Designing a minibinder against a Chloroflexota ribonuclease HI family protein

The target is a ribonuclease HI family protein from Chloroflexota.

Target sequence: MEFDELWQAIQALDPGEKQELFERLKAEIGEEAGEQAKTPSFLKQSFTVSDAAWEDEADYVILFDGGSEGNPGPGYGSYLLKTRSGRKRITRLEFGEATSNEAEYKTLLAALTELVEEIERAGKSPAEFTVEVRGDSALVVNQVLGRWKAKEPRLKALRDEARRLLSRFKAHRVLKVPREEVKAELGH

Starting binder: QLNLSLEERKERAGRVYLILKDLAKSGVITEDEAEEYFAAFLKRQGIEPDDDLFDEYNEKFDRYYRR

Structure prediction before any mutation:
Amino acid sequence: MEFDELWQAIQALDPGEKQELFERLKAEIGEEAGEQAKTPSFLKQSFTVSDAAWEDEADYVILFDGGSEGNPGPGYGSYLLKTRSGRKRITRLEFGEATSNEAEYKTLLAALTELVEEIERAGKSPAEFTVEVRGDSALVVNQVLGRWKAKEPRLKALRDEARRLLSRFKAHRVLKVPREEVKAELGH
Amino acid sequence: QLNLSLEERKERAGRVYLILKDLAKSGVITEDEAEEYFAAFLKRQGIEPDDDLFDEYNEKFDRYYRR
């Protein structure tokens, strides 16, 4: 079925018919008889990552979200920087021409760069602190953690820089979080 | 039957992506559900997720949902 035909067919469905379509897709993916494939284990592993077993809240938390209008198109992003004391700051960004994945990475890089600079302006080193990064981009989170390949040279360079900045901290973790958390904190 | 080329499997994945994103946009499922099931579909098809693939699929989606 061509994309034009598929799109027209989907637009003709009411919410009940769309729900039925979703149930058929689930059956095709892994809702087979005798299987409990409701949530594949690799999905949970992909979206929940920790490189350290921390019992305490991190010294700094970054929550980031980026995107573009088109792919590529005008790129944008927002991040929250939160301290252990609960002080929060939100920053909003525009990047010009970008893909959505580039915008996600550039937002993360802006947040990490500002955090490192803020720590250094206070006369301290990132190596004294822990940082937790939260995002709703499975691709960015998993590429930074090395679970997914980064083939595009520009994304590979952005990933490598994010890893370099993260490695300056005492310890770090990178977590995939639900879109609802992103919306609640960043106002989208 | 099971001998579809990688390109044929990727084209099928593009159609599934369009469906899941539309279901999420219309509120039938959440964005997180759409991501979960699409990742599972890619795994079943033997397709490794990467940046080129997601950019390609997003371009197809944006073509139909100009915003």

All structures here are computer models, and every effect on binding is a prediction that no experiment has tested.

1. The first variant is L18F, in the binder's first helix, where the leucine rests against target L6, W7 and I10. It scores above the starting design and becomes the incumbent. F18 keeps those partners and also reaches target F3, although binder Y65 loses its hydrogen bond to target W7. The larger ring probably fills this aromatic, hydrophobic patch more completely.

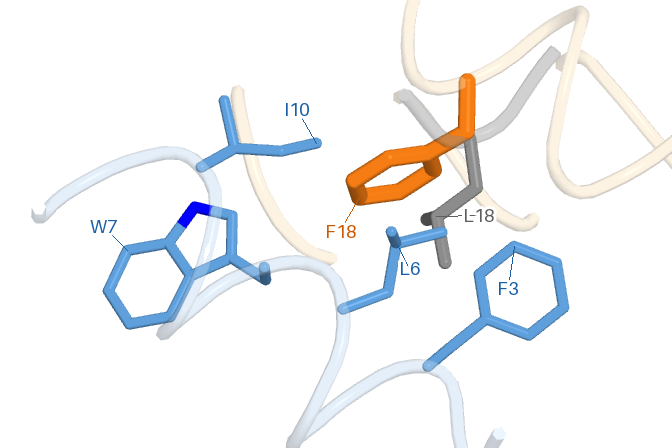
L18F with target F3, L6, W7 and I10; close-ups show the old side chain in gray, the new one in orange and target residues in blue. Each close-up shows one of several predicted models, with close polar atoms joined by dashes; some don't hold up in repeat predictions, and the text doesn't count them.

2. Next comes V28Q+Y37I+K43N+R44Y. Loop residue V28 touches target P15, K18 and Q19. In the second helix, Y37 lies against target F22, K26 and I29, K43 has no regular partner, and R44 meets target I29 and forms a salt bridge with target E32. The variant scores far below the incumbent, with no reliable placement on the target. Giving up the tyrosine's broad face and the arginine's charge may both matter, but the replacements cannot be judged separately.

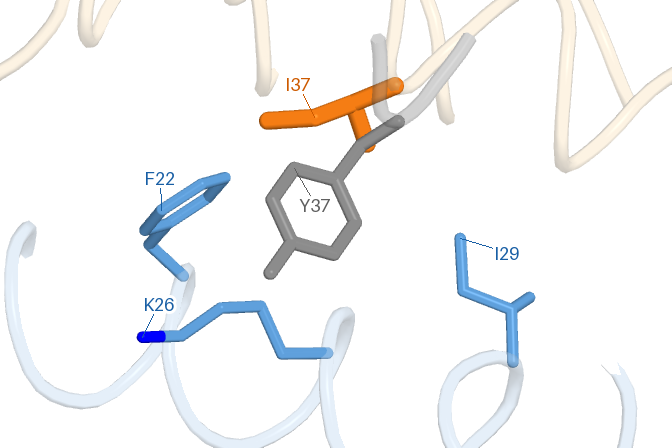
Y37I with target F22, K26 and I29, the variant overlaid on the earlier design's pose.

3. In S5P+D22Y+F41Y+F54L, the old S5 has no steady partner. D22, in the first helix, touches target I10, hydrogen-bonds to Q11 and pairs with the charge of K18. Binder F41 meets target I29, while F54, in the third helix, meets target L139 and W148. The score is essentially unchanged, so the incumbent stays. Y22 lies along target W7, I10, Q11 and K18, Y41 keeps target I29, and L54 retains only W148. New packing may roughly offset the lost polar interactions.

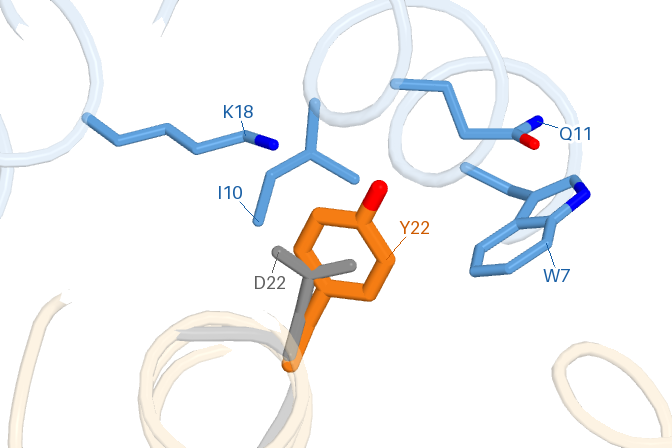
D22Y with target W7, I10, Q11 and K18, the old binder overlaid on the new pose.

4. Y17I+I19L+D22E+K60I mostly alters the first helix. Y17 has no consistent contact, I19 nestles among target L6, I10 and L21, and D22 has its polar links to target Q11 and K18. Farther along, K60 touches target F3. This set is expected to hurt badly, and the model cannot settle on a binding mode. I19L and D22E preserve chemistry but alter branching or reach, which a close fit might not tolerate. The other replacements could equally be responsible.

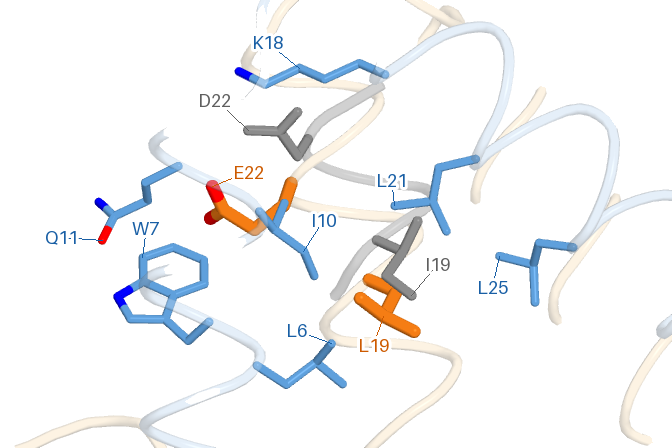
I19L+D22E with target L6, W7, I10, Q11, K18, L21 and L25.

5. L23D replaces a first-helix leucine that sits against target K18 and F22. The score falls far below the incumbent's, and the binder's position becomes uncertain. An aspartate might seem a good partner for target K18, but the leucine probably serves to cover nonpolar surface on that lysine and the F22 ring. Burying a charge there would be costly.

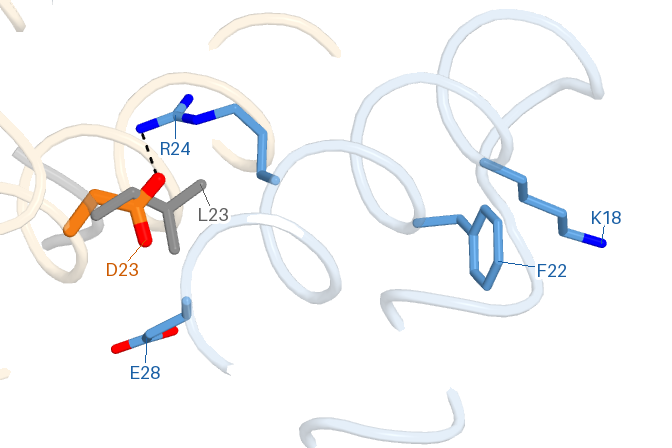
L23D with target K18, F22, R24 and E28.

6. L23Q puts a neutral amide in place of the same leucine, beside target K18 and F22. It too is expected to hurt severely and yields no dependable complex. Charge alone therefore cannot explain the aspartate result, and both replacements point to a need for hydrophobic bulk here.

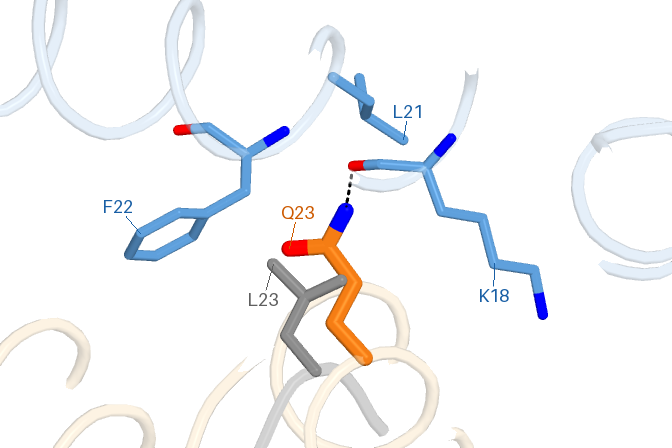
L23Q with target K18, L21 and F22.

7. R15K+E36N+F41Y+K43A spans the first two helices. R15 touches target M1, F3 and L6; E36 touches target P40, F42 and L43; F41 meets target I29; and K43 has no regular partner. The combination scores above the incumbent and takes over. K15 hydrogen-bonds to the backbone of target M1 and stays against F3 and L6. N36 has no steady contact, Y41 keeps target I29, and A43 grazes target P40. Removing charges near a nonpolar stretch of the target may help, though this variant isolates no single cause.

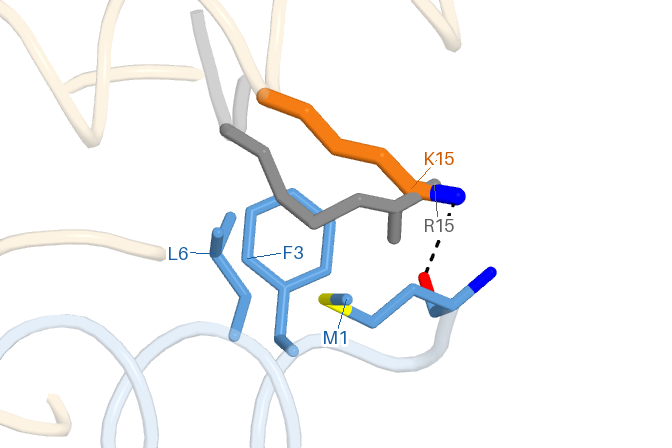
R15K with target M1, F3 and L6.

8. With L20V+V28Y+Y37E+D51Y, the changes reach all three helices. L20 touches target F22, and V28 touches target P15, K18 and Q19. Y37 covers target F22, L25, K26 and I29 and hydrogen-bonds to the L25 backbone. D51, at the start of the third helix, sits by target A150 and L155 and bonds to the backbone of K151 and E152. The variant scores far below the incumbent and has no trustworthy docked structure. Plausibly, E37 brings charge to a hydrophobic patch, while Y51 cannot mimic a compact carboxylate.

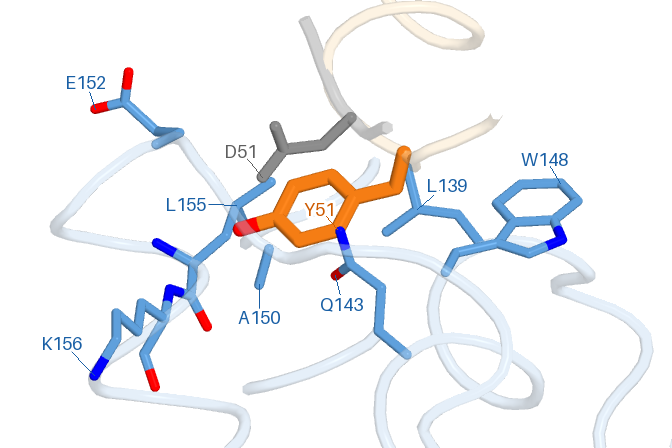
D51Y with target L139, Q143, W148, A150, E152, L155 and K156, the variant overlaid on the earlier design's pose.

9. A39L enlarges a second-helix alanine that makes no steady contact with the target. It is expected to help, and this design is carried forward. L39 reaches target F47 and W148. The leucine apparently spans a gap that a methyl group cannot, burying nonpolar surface against aromatic rings.

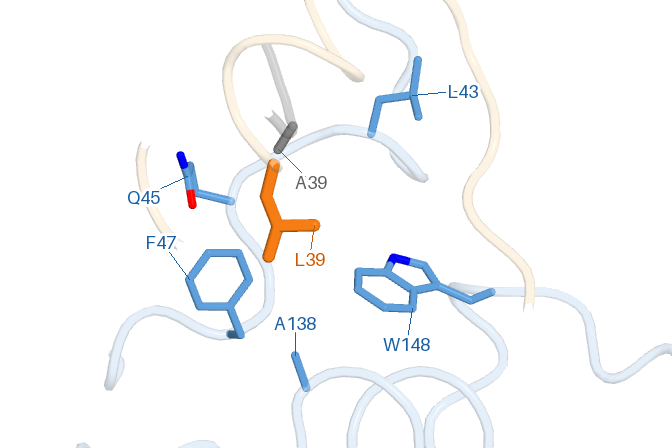
A39L with target L43, Q45, F47, A138 and W148.

10. The next variant is D22H+N36L+A43L+E48D. In the incumbent, D22 engages target I10, Q11 and K18, N36 touches target F47, and A43 touches target L43. Loop residue E48 forms a salt bridge with target K149. These replacements together score far lower, leaving the binding arrangement unresolved. H22 gives up the negative charge and D48 has less reach, but with no reliable new contacts the cause remains open.

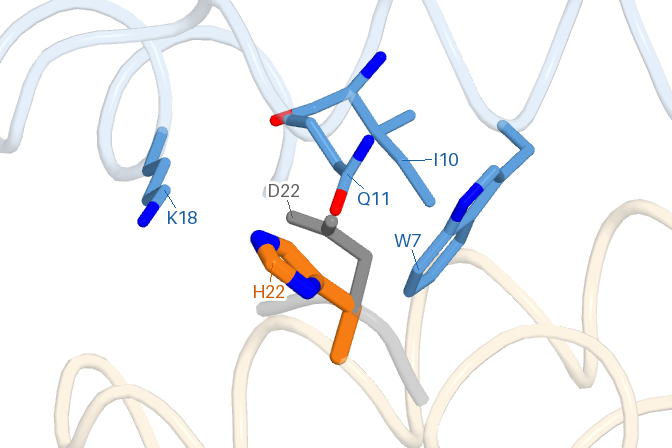
D22H with target W7, I10, Q11 and K18.

11. A43K restores the starting lysine where the binder's alanine now touches target L43. It scores below the incumbent and is dropped. K43 finds no lasting partner. Binder L39 gains target F42, but binder D50 and F54 lose touch with target K149 and W148, respectively. A long, charged side chain seems to suit this spot less well than alanine, suggesting that K43A contributed to the gain in variant 7.

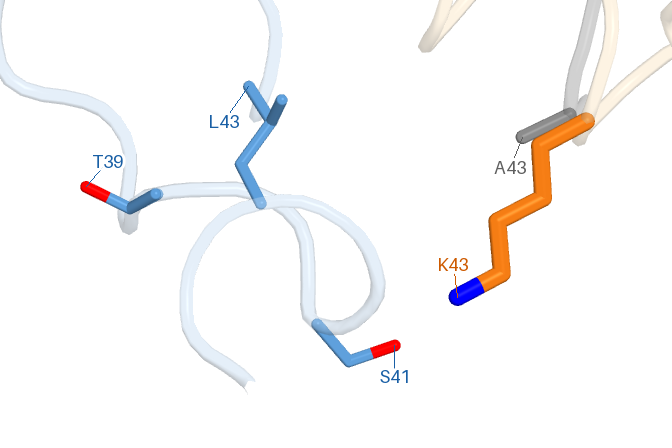
A43K with target T39, S41 and L43.

12. In Q1N+V28E+Y37K+D51E, Q1 starts without a steady partner, V28 touches target K18 and Q19, and Y37 covers target F22, L25, K26 and I29. D51 fits among target L139, A150 and L155, hydrogen-bonding to Q143 and the backbone of K151 and E152. A large loss in binding is predicted, with no well-defined complex. Putting charges at the largely nonpolar contacts of binder positions 28 and 37 is a plausible cause, although those positions never change independently.

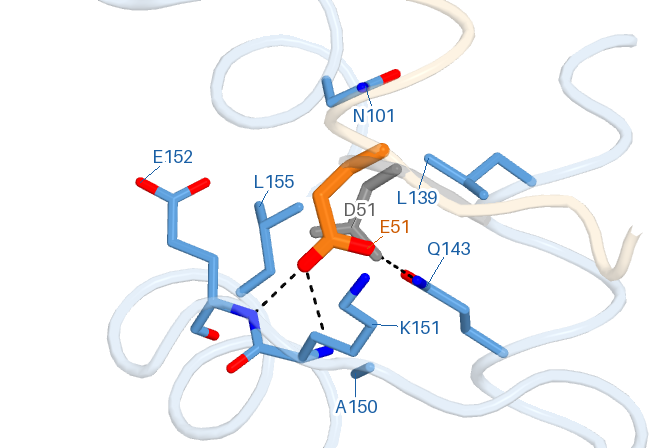
D51E with target N101, L139, Q143, A150, K151, E152 and L155.

13. G46I+E48K+D51E+D52E reworks the loop and the start of the third helix. G46 has no regular contact, E48 pairs with target K149, D51 bonds to target Q143, K151 and E152, and D52 touches target K151. The variant lands far below the incumbent, and the binder shifts on the target. E51 keeps the hydrogen bonds but loses target L139, E52 gains a salt bridge to target K151, and I46 and K48 have no steady partners. Reversing the charge facing target K149, or removing a flexible loop glycine, may outweigh the new bridge.

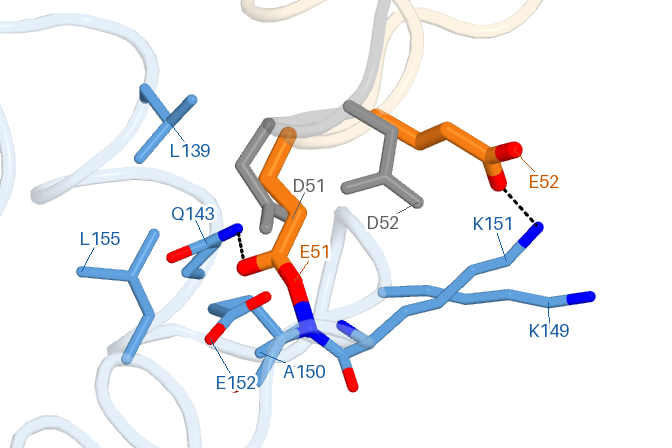
D51E+D52E with target L139, Q143, K149, A150, K151, E152 and L155.

14. D22K reverses the charge of the aspartate that touches target I10, bonds to Q11 and pairs with K18. By itself it is expected to hurt greatly, so the incumbent stands. K22 lies against target W7 and I10 but has neither polar link, and binder Y64 and Y65 also lose hydrogen bonds, to the target D4 backbone and Q11, respectively. Repulsion from target K18 is the likely problem, since neutral tyrosine was tolerated within variant 3.

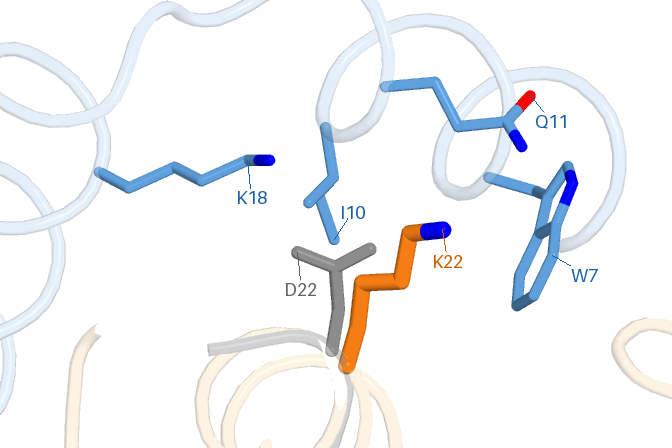
D22K with target W7, I10, Q11 and K18.

15. K15R returns arginine to the position where lysine bonds to the target M1 backbone and touches F3 and L6. The score hardly moves, and K15 is retained. R15 keeps target F3 and L6 without the hydrogen bond. That bond appears dispensable, with either long side chain covering the patch, so R15K probably explains little of the gain in variant 7.

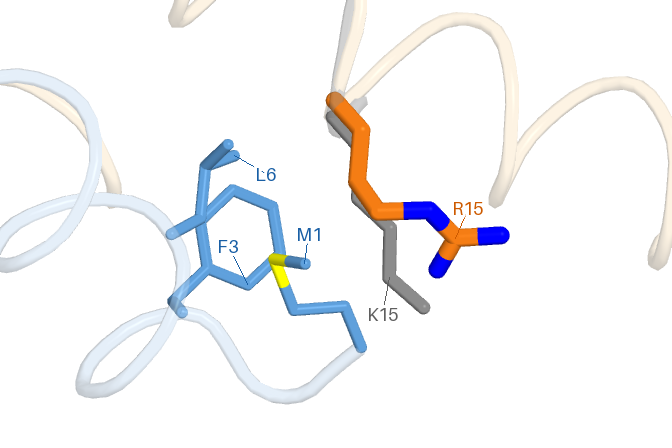
K15R with target M1, F3 and L6.

16. E11Y+D22Y+F54L+K60R alters the first and third helices. E11 has no steady partner, D22 engages target I10, Q11 and K18, F54 touches target W148, and K60 touches target F3. This variant scores above the incumbent and replaces it. Y11 hydrogen-bonds to target E2 and rests on F3, while Y22 covers target W7, I10 and K18. L54 meets target L139, and R60 stays on target F3. Since D22Y and F54L also appear in the neutral variant 3, the added Y11 contacts are an attractive explanation, but the background differs and nothing isolates them.

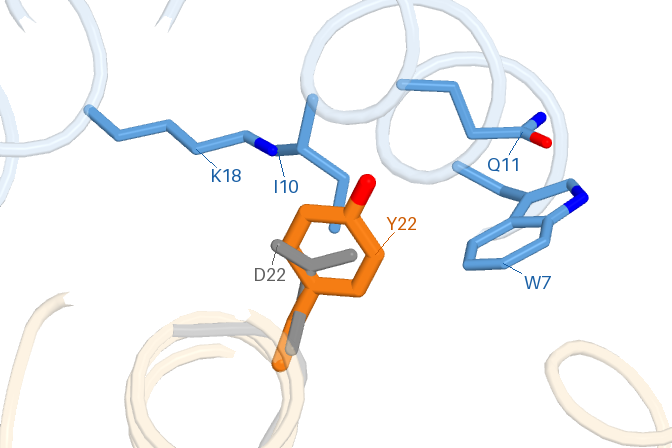
D22Y with target W7, I10, Q11 and K18.

17. In G14L+E48W+P49I+Y64P, the old G14 only brushes target F3, and loop residues E48 and P49 lie against target W148. Y64, in the third helix, contacts target F3, D4 and W7 and hydrogen-bonds to both the side chain and backbone of D4. The result scores far below the incumbent, with no credible placement. Proline removes the tyrosine's ring and hydroxyl and may distort the helix, while the bulkier replacements could crowd their surroundings.

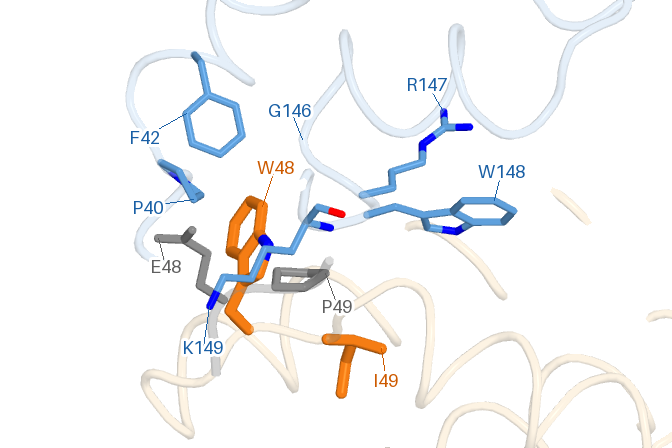
E48W+P49I with target P40, F42, G146, R147, W148 and K149.

The best design overall is variant 16, which carries E11Y+R15K+L18F+D22Y+E36N+A39L+F41Y+K43A+F54L+K60R relative to the start. It scores far above the starting binder, and its interface is modeled with confidence.

Final binder: QLNLSLEERKYRAGKVYFILKYLAKSGVITEDEAENYFLAYLARQGIEPDDDLLDEYNERFDRYYRR

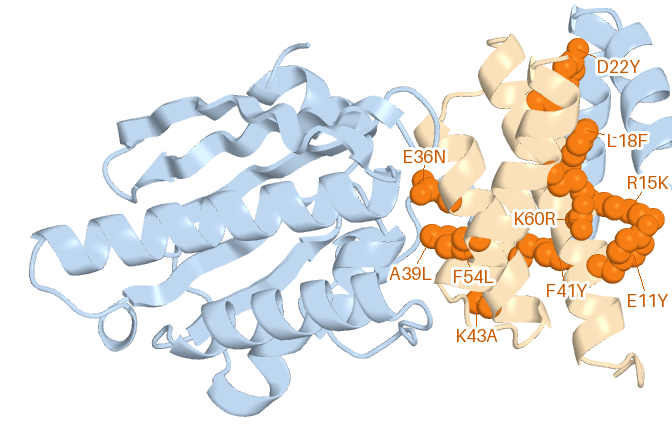
The final complex, with the target in pale blue, the binder in pale orange and side chains that differ from the start as orange spheres.

For this target, the predictions favor broad nonpolar coverage of its N-terminal helices. Target F3, L6, W7 and I10 take an aromatic ring at binder position 18, flanked in the final model by Y11, Y22 and Y64, with either lysine or arginine at 15. Target K18 and F22 call for a hydrophobic residue such as leucine at binder position 23. Binder I19, L20, V28 and Y37 extend this surface, though they are only ever replaced in groups. Leucine is favored over alanine at binder position 39, facing target W148 and nearby phenylalanines, and alanine over lysine at 43.

On the more polar side, the models support keeping binder D51 against target Q143 and the K151 and E152 backbone, with acidic neighbors near target K149 and K151, although that evidence also comes from combined replacements. The clearest things to avoid are a polar or charged residue at binder position 23, a positive charge at 22 beside target K18, and lysine at 43.